# Reading an antibody interface with a Weissella capsid protein

A leucine on a loop of the Weissella capsid protein offers a greasy handhold, and the antibody Fv studied here rests its heavy chain against it. Every structure and outcome below is a computed prediction, untested at the bench.

Target: MDLLNQLAKKVNQLDLSEPLTKSNINADYKFGIYTLPGSKIVEEDMAGNQEKLIPIEIAYRSNDYTKATNMLTQVSDMLNNLSQLDTDESYSFNRLDIEPQPYATGLMINDEGVFLLDFSVTITTKKERVYD

Starting binder: VH: QVQLVQSGAEVKKPGSSVKVSCKASGGSFSRNMYHWVRQAPGQGLEWMGGILLFYDTLDYNQRFKGRVTITADESTSTAYMELSSLRSEDTAVYYCARGDEENYNLGTPAYWGQGTLVTVSS VL: DIVMTQTPLSLSVTPGQPASISCRSSQSLLFGDGLYPLHWYLQKPGQSPQLLIYFASNRASGVPDRFSGSGSGTDFTLKISRVEAEDVGVYYCMQTRKIPDTFGQGTKLEIK

Predicted complex (target, then binder):
């Protein structure tokens, strides 16, 4: 499942000052996308199709509050308008819901503040059948 | 409901080490910063350092860096602080404290353990 | 290190009267264009510290509205509009703007 790769591709098309990577932020990485704990099946139909909610976070580490919030707001605005997403065909993209606005966490890493954008993506997967 | 339960009081000799534990329940263990703060008898609060596993963050107050080791074990939801080369001036109550991810405040000591008295005497 | 200086160090208040505690930092605590990582704690006798105010002015969950925080730059104030007997203890300000995090020396509040 290439969900994070496709989301990162969309974000990187915004040509921001820092490339988004599929990594957690730390001393080496300033701009990252990753899943959060709490993925769940929200619905399953009689044909075995499962609707899953996947919580996702984009994190940016910066000492410039205005730049960080402006950058994450651009990402939020693009994601809020996202109606379709390319896939590797292991899933289909249903919708994306942004919960809070981008926010400063009060956390400092290497004397830089951590800023977060949290959202969830709902996808549909097909239940795999096992045949004799 | 967030709870931080610390290990019991200890009496130590000068030159030895002490390791205090802080077992957390409620909320995510890895997403909050765990701070260690001490308070000598009749004195104020002194920040020693902190750890946040999710962002691979480990910070020390430089005045303790050579003697303090802070670790965490996600499988047991327990943070640890070890102070080596103990001196009588290290007699204090040692507190752990956790951030508050629910209020978007990962780095502020919001929830506090009960404290662990460490007495250093000959 | 950022030095946090509290005034007064001790204060005796008649129940029902207001109280005010000042905290001054040795350098600005401003992060970005409006965030101040300055927090206030109360340590009641024999208890662990408890968070009252975070980011200069936000009341922590469960804290009575008679507690308020304000300030900017290097100068911060905790106010108690009407002191009650349960407010007795030592009040600390704390900054988390720069490592190492530092506390003020504490302000002991007593009831007359």
């Amino acid at each position: 499942m290439d969900l994070l790769n496709q989301l990162a591709k969309k974000v990187n098309q915004l040509d921001l000052s820092e490339p988004l990577t599929k990594s957690n932020i730390n001393a080496d990485y300033k701009f990252g996308i990753y899943t959060l704990p709490g993925s769940k099946i929200v619905e399953e139909d009689m044909a075995g199709n499962q609707e899953k909610l996947i919580p996702i976070e984009i994190a940016y580490r910066s000492n410039d509050y205005t730049k960080a919030t402006n950058m994450l707001t651009q990402v939020s605005d693009m994601l809020n308008n996202l109606s379709q997403l390319d896939t590797d065909e292991s899933y289909s993209f249903n919708r994306l819901d942004i919960e809070p606005q981008p926010y400063a966490t009060g956390l400092m890493i290497n004397d830089e503040g951590v800023f977060l954008l949290d959202f969830s993506v709902t996808i549909t997967t097909k239940k795999e059948r096992v045949y004799d | 409901q967030v709870q931080l339960v610390q290990s019991g009081a200890e009496v130590k000799k000068p030159g030895s080490s002490v390791k205090v534990s802080c077992k957390a329940s409620g909320g995510s263990f890895s997403r909050n910063m765990y701070h260690w703060v001490r308070q000598a008898p009749g004195q104020g609060l002194e920040w020693m350092g902190g750890i946040l596993l999710f962002y691979d963050t480990l910070d020390y107050n430089q005045r303790f860096k050579g003697r303090v080791t802070i670790t965490a074990d996600e499988s047991t939801s327990t943070a640890y602080m070890e102070l080596s080369s103990l001196r009588s001036e290290d007699t204090a109550v040692y507190y752990c404290a956790r951030g508050d991810e629910e209020n978007y405040n990962l780095g502020t000591p919001a929830y506090w353990g009960q404290g662990t008295l460490v007495t250093v005497s000959s | 290190d950022i030095v946090m200086t509290q005034t007064p160090l001790s204060l005796s208040v008649t129940p029902g009267q207001p109280a005010s505690i000042s905290c001054r930092s040795s350098q600005s605590l401003l992060f970005g264009d409006g965030l101040y990582p300055l927090h206030w704690y109360l340590q009641k006798p024999g208890q662990s510290p408890q968070l009252l105010i975070y980011f200069a002015s936000n009341r922590a969950s469960g804290v009575p509205d008679r507690f308020s925080g304000s300030g900017s730059g290097t100068d911060f104030t905790l106010k108690i509009s009407r002191v009650e007997a349960e407010d007795v203890g030592v009040y600390y300000c704390m900054q988390t703007r720069k490592i190492p995090d530092t506390f003020g020396q504490g302000t002991k509040l007593e009831i007359k």

Binder residues carry H: for the heavy chain or L: for the light chain and are numbered sequentially along each. Target residues have no prefix.

At the start, H:L52 and H:Y55 lie against that leucine, L107. H:R31 forms a salt bridge with E57, CDR-H3 runs alongside Y103 and T105, and L:F31 nestles among N63, Y65, M108, G113 and F115.

## Round 1: H:Y104R

Say we engineer H:Y104R into the binder. Gain, loss, or no real change in predicted binding?

Result: Gain. In CDR-H3, arginine lies against Y103 just as tyrosine does. It also brings positive charge near E99, and later models show a salt bridge between them, a plausible source of the benefit. This becomes the running best.

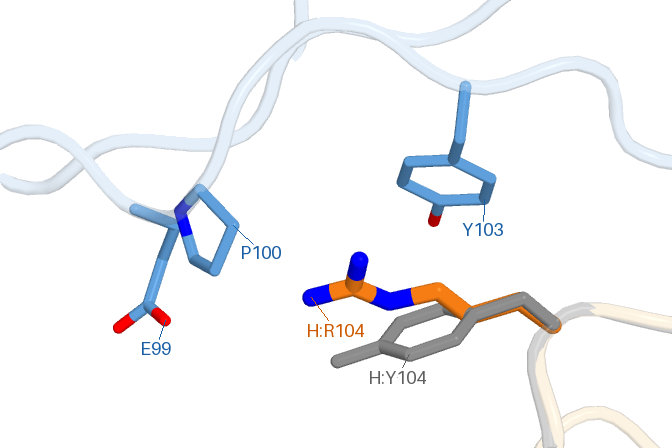
H:Y104R near E99 and Y103, with the old side chain gray, the new one orange and target residues blue. Throughout, dashed lines are the polar contacts of just the one model drawn; the text counts only contacts that most of the models share.

## Round 2: H:S28T/H:M33Y

So if I introduce H:S28T/H:M33Y, does predicted binding go down?

Result: No, it goes up. In CDR-H1, methionine only grazes L107, whereas tyrosine settles against it. Position H:28 makes no lasting contact either way, and L:F31 picks up S62. The ring's broad face probably covers the leucine better, though neither change is tested alone. Both carry forward.

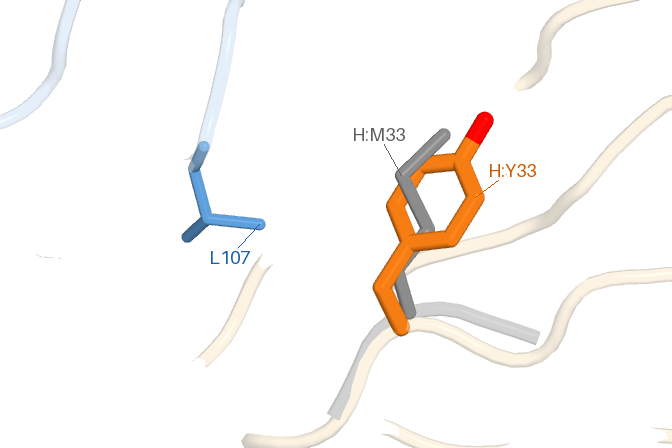
H:M33Y beside target L107.

## Round 3: L:F31T/L:D33F

True or false: with L:F31T/L:D33F, the binder is predicted to bind less well than the running best.

Result: True, it binds less well in the model. Threonine gives up the whole patch that L:F31 fills in CDR-L1. The new phenylalanine reaches F115 but sacrifices aspartate's hydrogen bond to T66. Moving the ring along the loop seems a poor trade, and the pair is dropped.

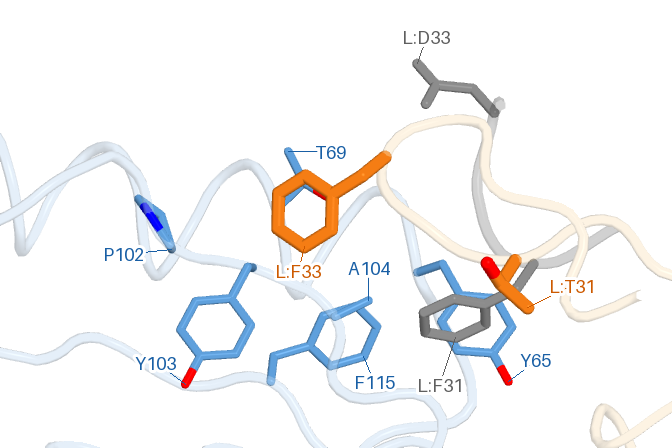
L:F31T/L:D33F near Y65 and F115, with the old binder overlaid on the new pose.

## Round 4: H:R104H/L:G32M

Is modelled complex formation favoured or disfavoured by H:R104H/L:G32M?

Result: Disfavoured. Histidine keeps the Y103 contact but loses the E99 salt bridge, and the backbone bond from H:G107 to T105 disappears. Methionine adds packing against Y65 and F115, apparently too little to compensate. The running best stands.

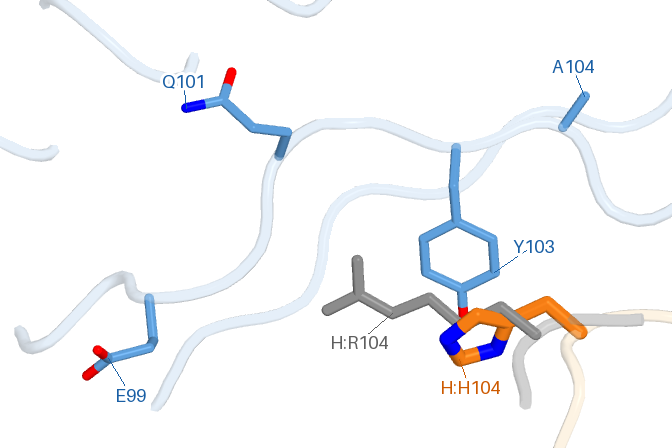
H:R104H with target E99 and Y103.

## Round 5: H:R104K

Say we put H:R104K into the binder. Should we expect a gain, a loss, or no real change?

Result: A large predicted loss. The complex can no longer be modelled reliably, so lysine's contacts are unknown. Because the charge is preserved, the likely lesson is that arginine's flat guanidinium group matters, pairing with E99 while lying against Y103. Arginine stays.

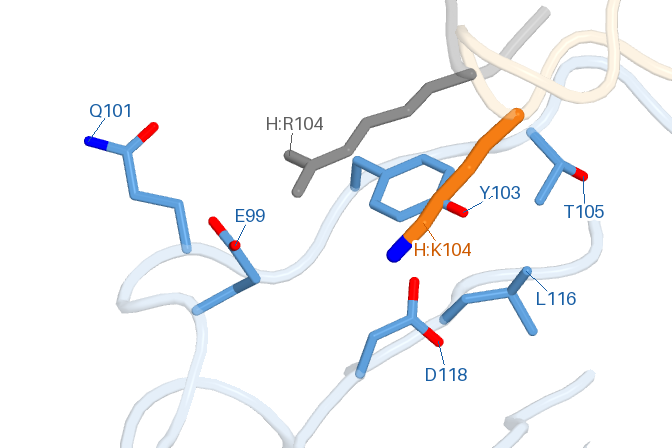
H:R104K overlaid on the earlier pose, near E99, Y103 and D118.

## Round 6: H:R104S/L:F55P

If I introduce H:R104S/L:F55P, does computed binding go down?

Result: Yes, it drops sharply, and no dependable bound arrangement emerges. Serine is probably too short to replace arginine at E99 and Y103, while proline removes the CDR-L2 ring resting on G106 and constrains the backbone. Either could be responsible, and neither is kept.

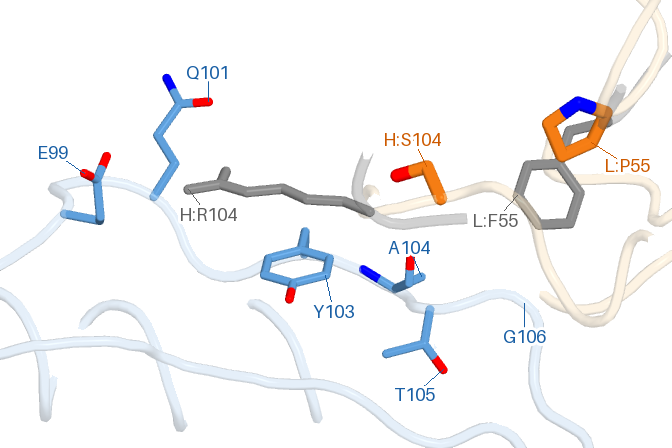
H:R104S/L:F55P overlaid on the earlier pose, near E99, Y103 and G106.

## Round 7: L:R97M

True or false: with L:R97M, predicted binding falls short of the running best.

Result: False; it is expected to bind about as well. This CDR-L3 arginine only brushes M108 and D111, and methionine brushes M108 alone, so little seems at stake. The change is not adopted.

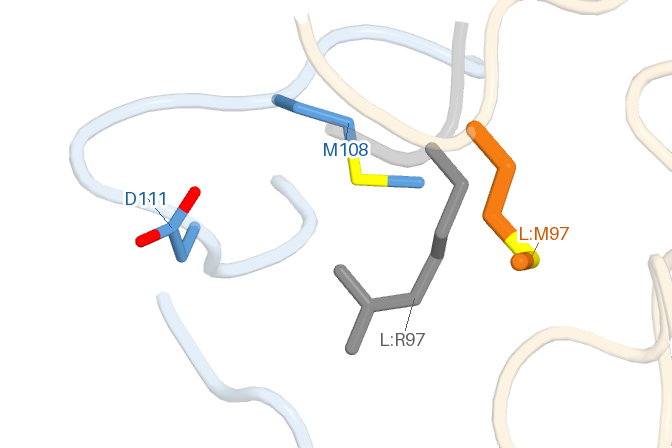
L:R97M beside target M108 and D111.

## Round 8: H:T57I

Is complex formation favoured or disfavoured by H:T57I?

Result: Neither; predicted formation is essentially unaffected. Isoleucine turns a glancing CDR-H2 contact with I109 into real packing, but H:Y55 loses its own hold on I109. One contact may simply replace the other. Threonine stays.

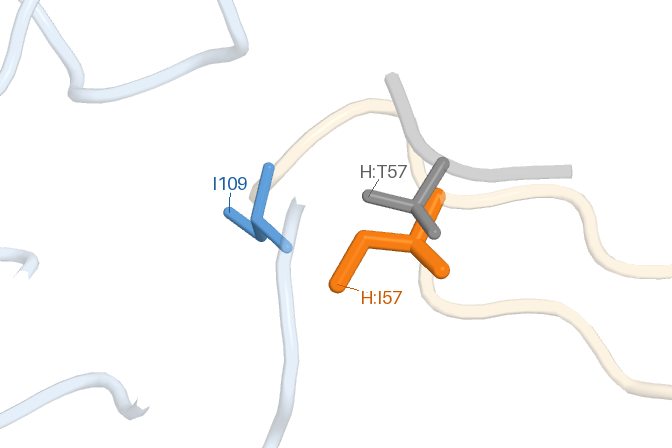
H:T57I beside target I109.

## Round 9: H:F54S/H:L106W

Say we build in H:F54S/H:L106W. Gain, loss, or no real change in modelled binding?

Result: Loss, and a large one, leaving no trustworthy structure to inspect. Serine removes the ring that meets N24 and Y34, and tryptophan may be too bulky where leucine fits against T105 and L107. Their effects cannot be separated, and both are discarded.

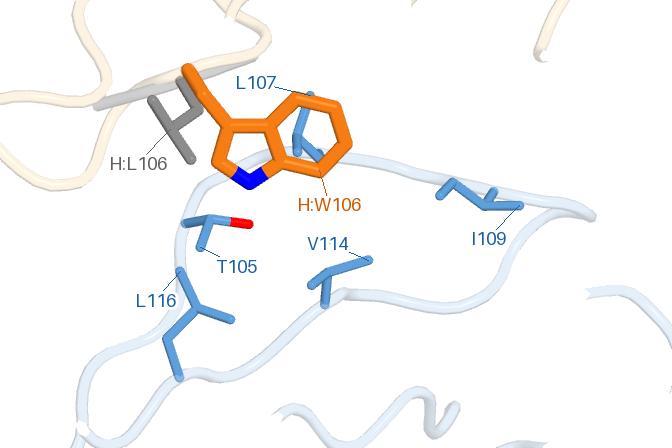
H:L106W overlaid on the earlier pose, near T105, L107 and L116.

## Round 10: L:D33L/L:F55Y

So if I make L:D33L/L:F55Y, does predicted binding go down?

Result: Yes, it drops. Leucine's side chain cannot hydrogen-bond to T66 and merely skims it and Y65. Tyrosine exchanges packing on G106 for a hydrogen bond to its backbone. The lost T66 bond may be the greater cost, and the running best is unchanged.

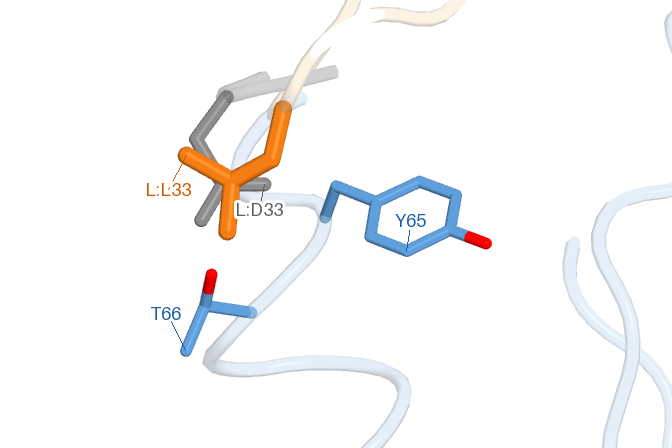
L:D33L near target Y65 and T66.

## Round 11: H:Y55T/H:L106I

True or false: with H:Y55T/H:L106I, the binder no longer matches the running best.

Result: True, it is predicted to bind far less well. H:Y55 spans N24, I25, L107, I109 and V114 and hydrogen-bonds to Y34; threonine retains only I25 and I109. Isoleucine preserves the backbone bond to T105 but lets go of L107. Uncovering that hydrophobic surface probably hurts, and the pair is set aside.

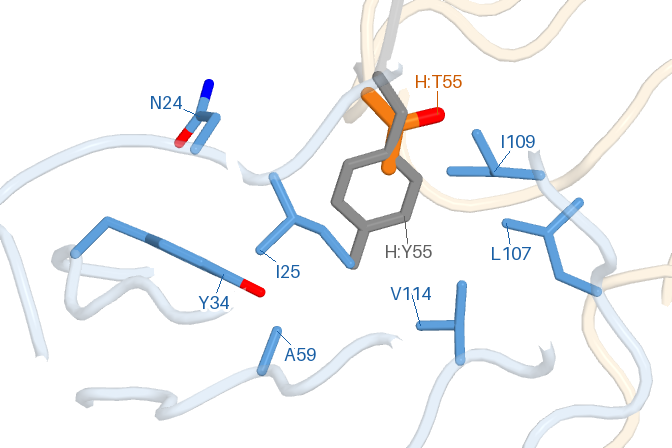
H:Y55T among I25, Y34, L107 and I109.

## Round 12: H:Y55M/L:T96I

Is computed complex formation favoured or disfavoured by H:Y55M/L:T96I?

Result: Strongly disfavoured, with the binder's placement left uncertain. Methionine is hydrophobic but lacks tyrosine's ring and the hydroxyl that can bond to Y34. L:T96 hardly reaches M108, so the heavy-chain change is the likelier cause, though unproven. Neither carries forward.

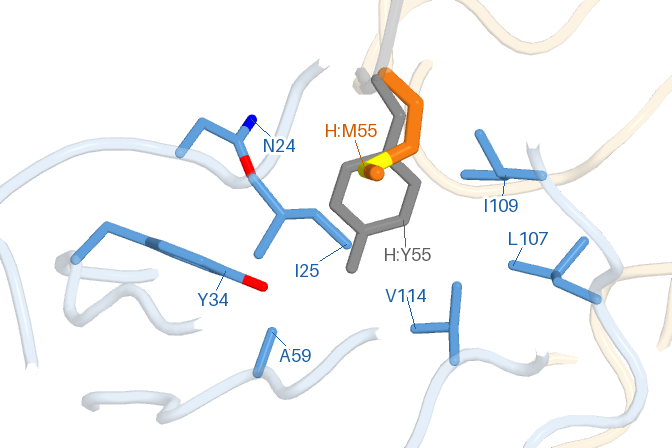
H:Y55M overlaid on the earlier pose, among I25, Y34, L107 and I109.

## Round 13: H:G107T/L:D33H

Say we engineer in H:G107T/L:D33H. Gain, loss, or no real change in expected binding?

Result: Loss. Threonine bonds to the G106 backbone and touches G106 and L107, but glycine's backbone bond to T105 goes, as does H:L106's packing against L107. Histidine trades the T66 bond for contact with Y65. The new contacts seem worth less than those they displace, so the running best stands.

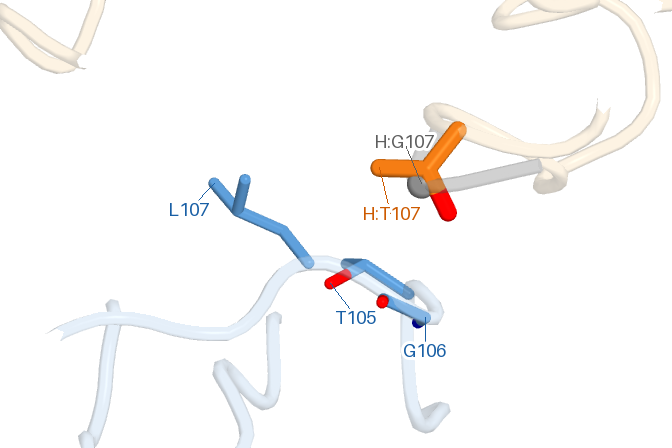
H:G107T alongside target T105, G106 and L107.

## Round 14: H:L106H/L:K98R

If I introduce H:L106H/L:K98R, does modelled binding go down?

Result: Yes, steeply, and no convincing complex is found. Histidine puts a polar ring where leucine meets T105 and L107, plausibly a poor match. L:K98 only grazes D111, though its replacement could contribute too. Both are dropped.

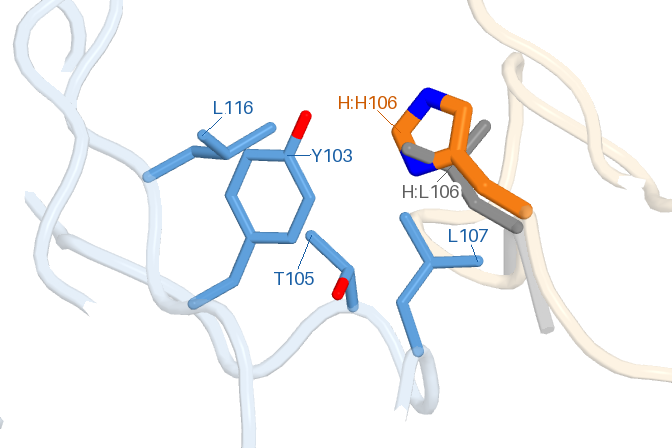
H:L106H overlaid on the earlier pose, near Y103, T105 and L107.

## Round 15: H:N105S/L:D33Q

True or false: H:N105S/L:D33Q leaves predicted binding below the running best.

Result: True, it comes out weaker. The local contacts do not explain why: serine skims T105 as asparagine does, and glutamine keeps the T66 bond. Nearby, H:L106 loses L107 and H:G107 loses its backbone bond to T105, suggesting a shift in CDR-H3. The pair is not kept.

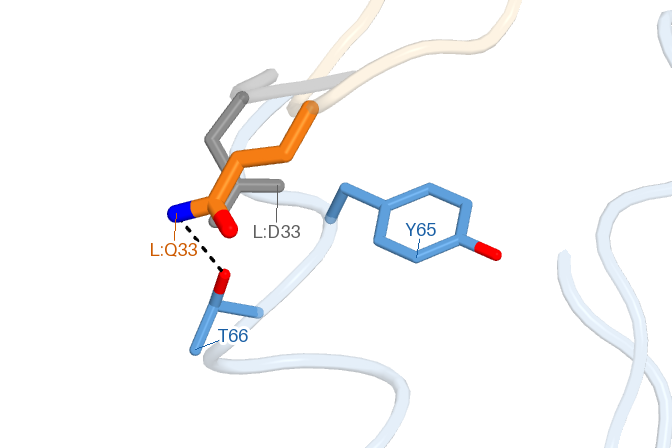
L:D33Q near target Y65 and T66.

## Round 16: H:F54M/L:F55Q

Is predicted complex formation favoured or disfavoured by H:F54M/L:F55Q?

Result: Favoured. Methionine preserves the backbone bond to N24 and the packing against N24 and Y34, while glutamine only brushes T105 and G106, where phenylalanine rests on the latter. The added contacts lie elsewhere: H:T28 meets P37, and H:R31 gains a hydrogen bond to Y103 and a salt bridge with D118. Some packing against N24, S62 and Y65 is lost. The binder may settle differently, though neither change can be credited alone. Both are kept.

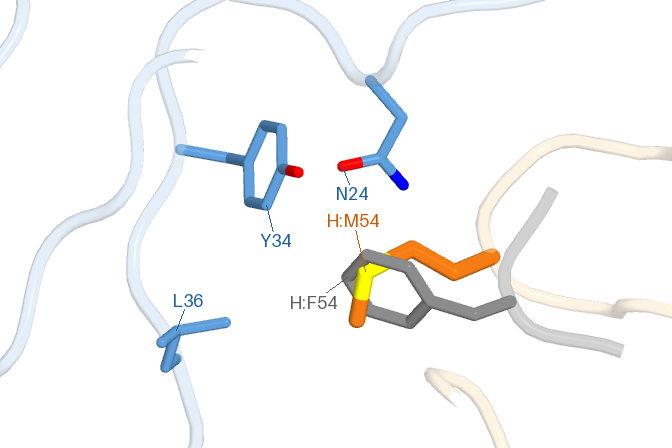
H:F54M beside N24, Y34 and L36.

## The overall best

The best design carries H:S28T/H:M33Y/H:F54M/H:Y104R/L:F55Q. It is predicted to bind far better than the start, with a confidently modelled interface.

Final binder: VH: QVQLVQSGAEVKKPGSSVKVSCKASGGTFSRNYYHWVRQAPGQGLEWMGGILLMYDTLDYNQRFKGRVTITADESTSTAYMELSSLRSEDTAVYYCARGDEENRNLGTPAYWGQGTLVTVSS VL: DIVMTQTPLSLSVTPGQPASISCRSSQSLLFGDGLYPLHWYLQKPGQSPQLLIYQASNRASGVPDRFSGSGSGTDFTLKISRVEAEDVGVYYCMQTRKIPDTFGQGTKLEIK

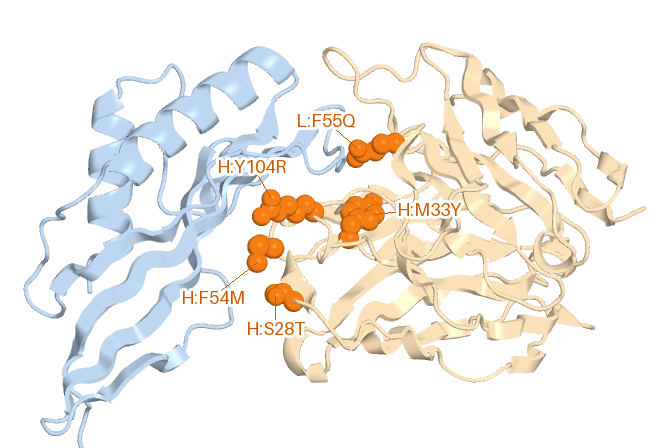
The final complex, with the target pale blue, the binder pale orange and side chains that differ from the start as orange spheres.

## What this target wants

The predictions favour hydrophobic cover around L107, supplied by H:Y33, H:L52 and H:Y55, the last also hydrogen-bonding to Y34. Beside this core they favour arginines facing acidic residues: H:R31 at E57 and D118, and H:R104 at E99, where lysine is no substitute. In CDR-H3, H:L106 and H:G107 pair backbone to backbone with T105. On the light chain, an aromatic L:F31 fills the patch around M108 and F115.

There is latitude at H:57 and L:97, and flexible H:M54 and L:Q55 do well together. The models argue against shrinking H:Y55 or L:F31, or replacing H:L106, H:G107 or L:D33, although those warnings all come from paired changes. Above all, avoid buying a new contact at the expense of the L107 cover, the T105 backbone pairing or the E99 salt bridge.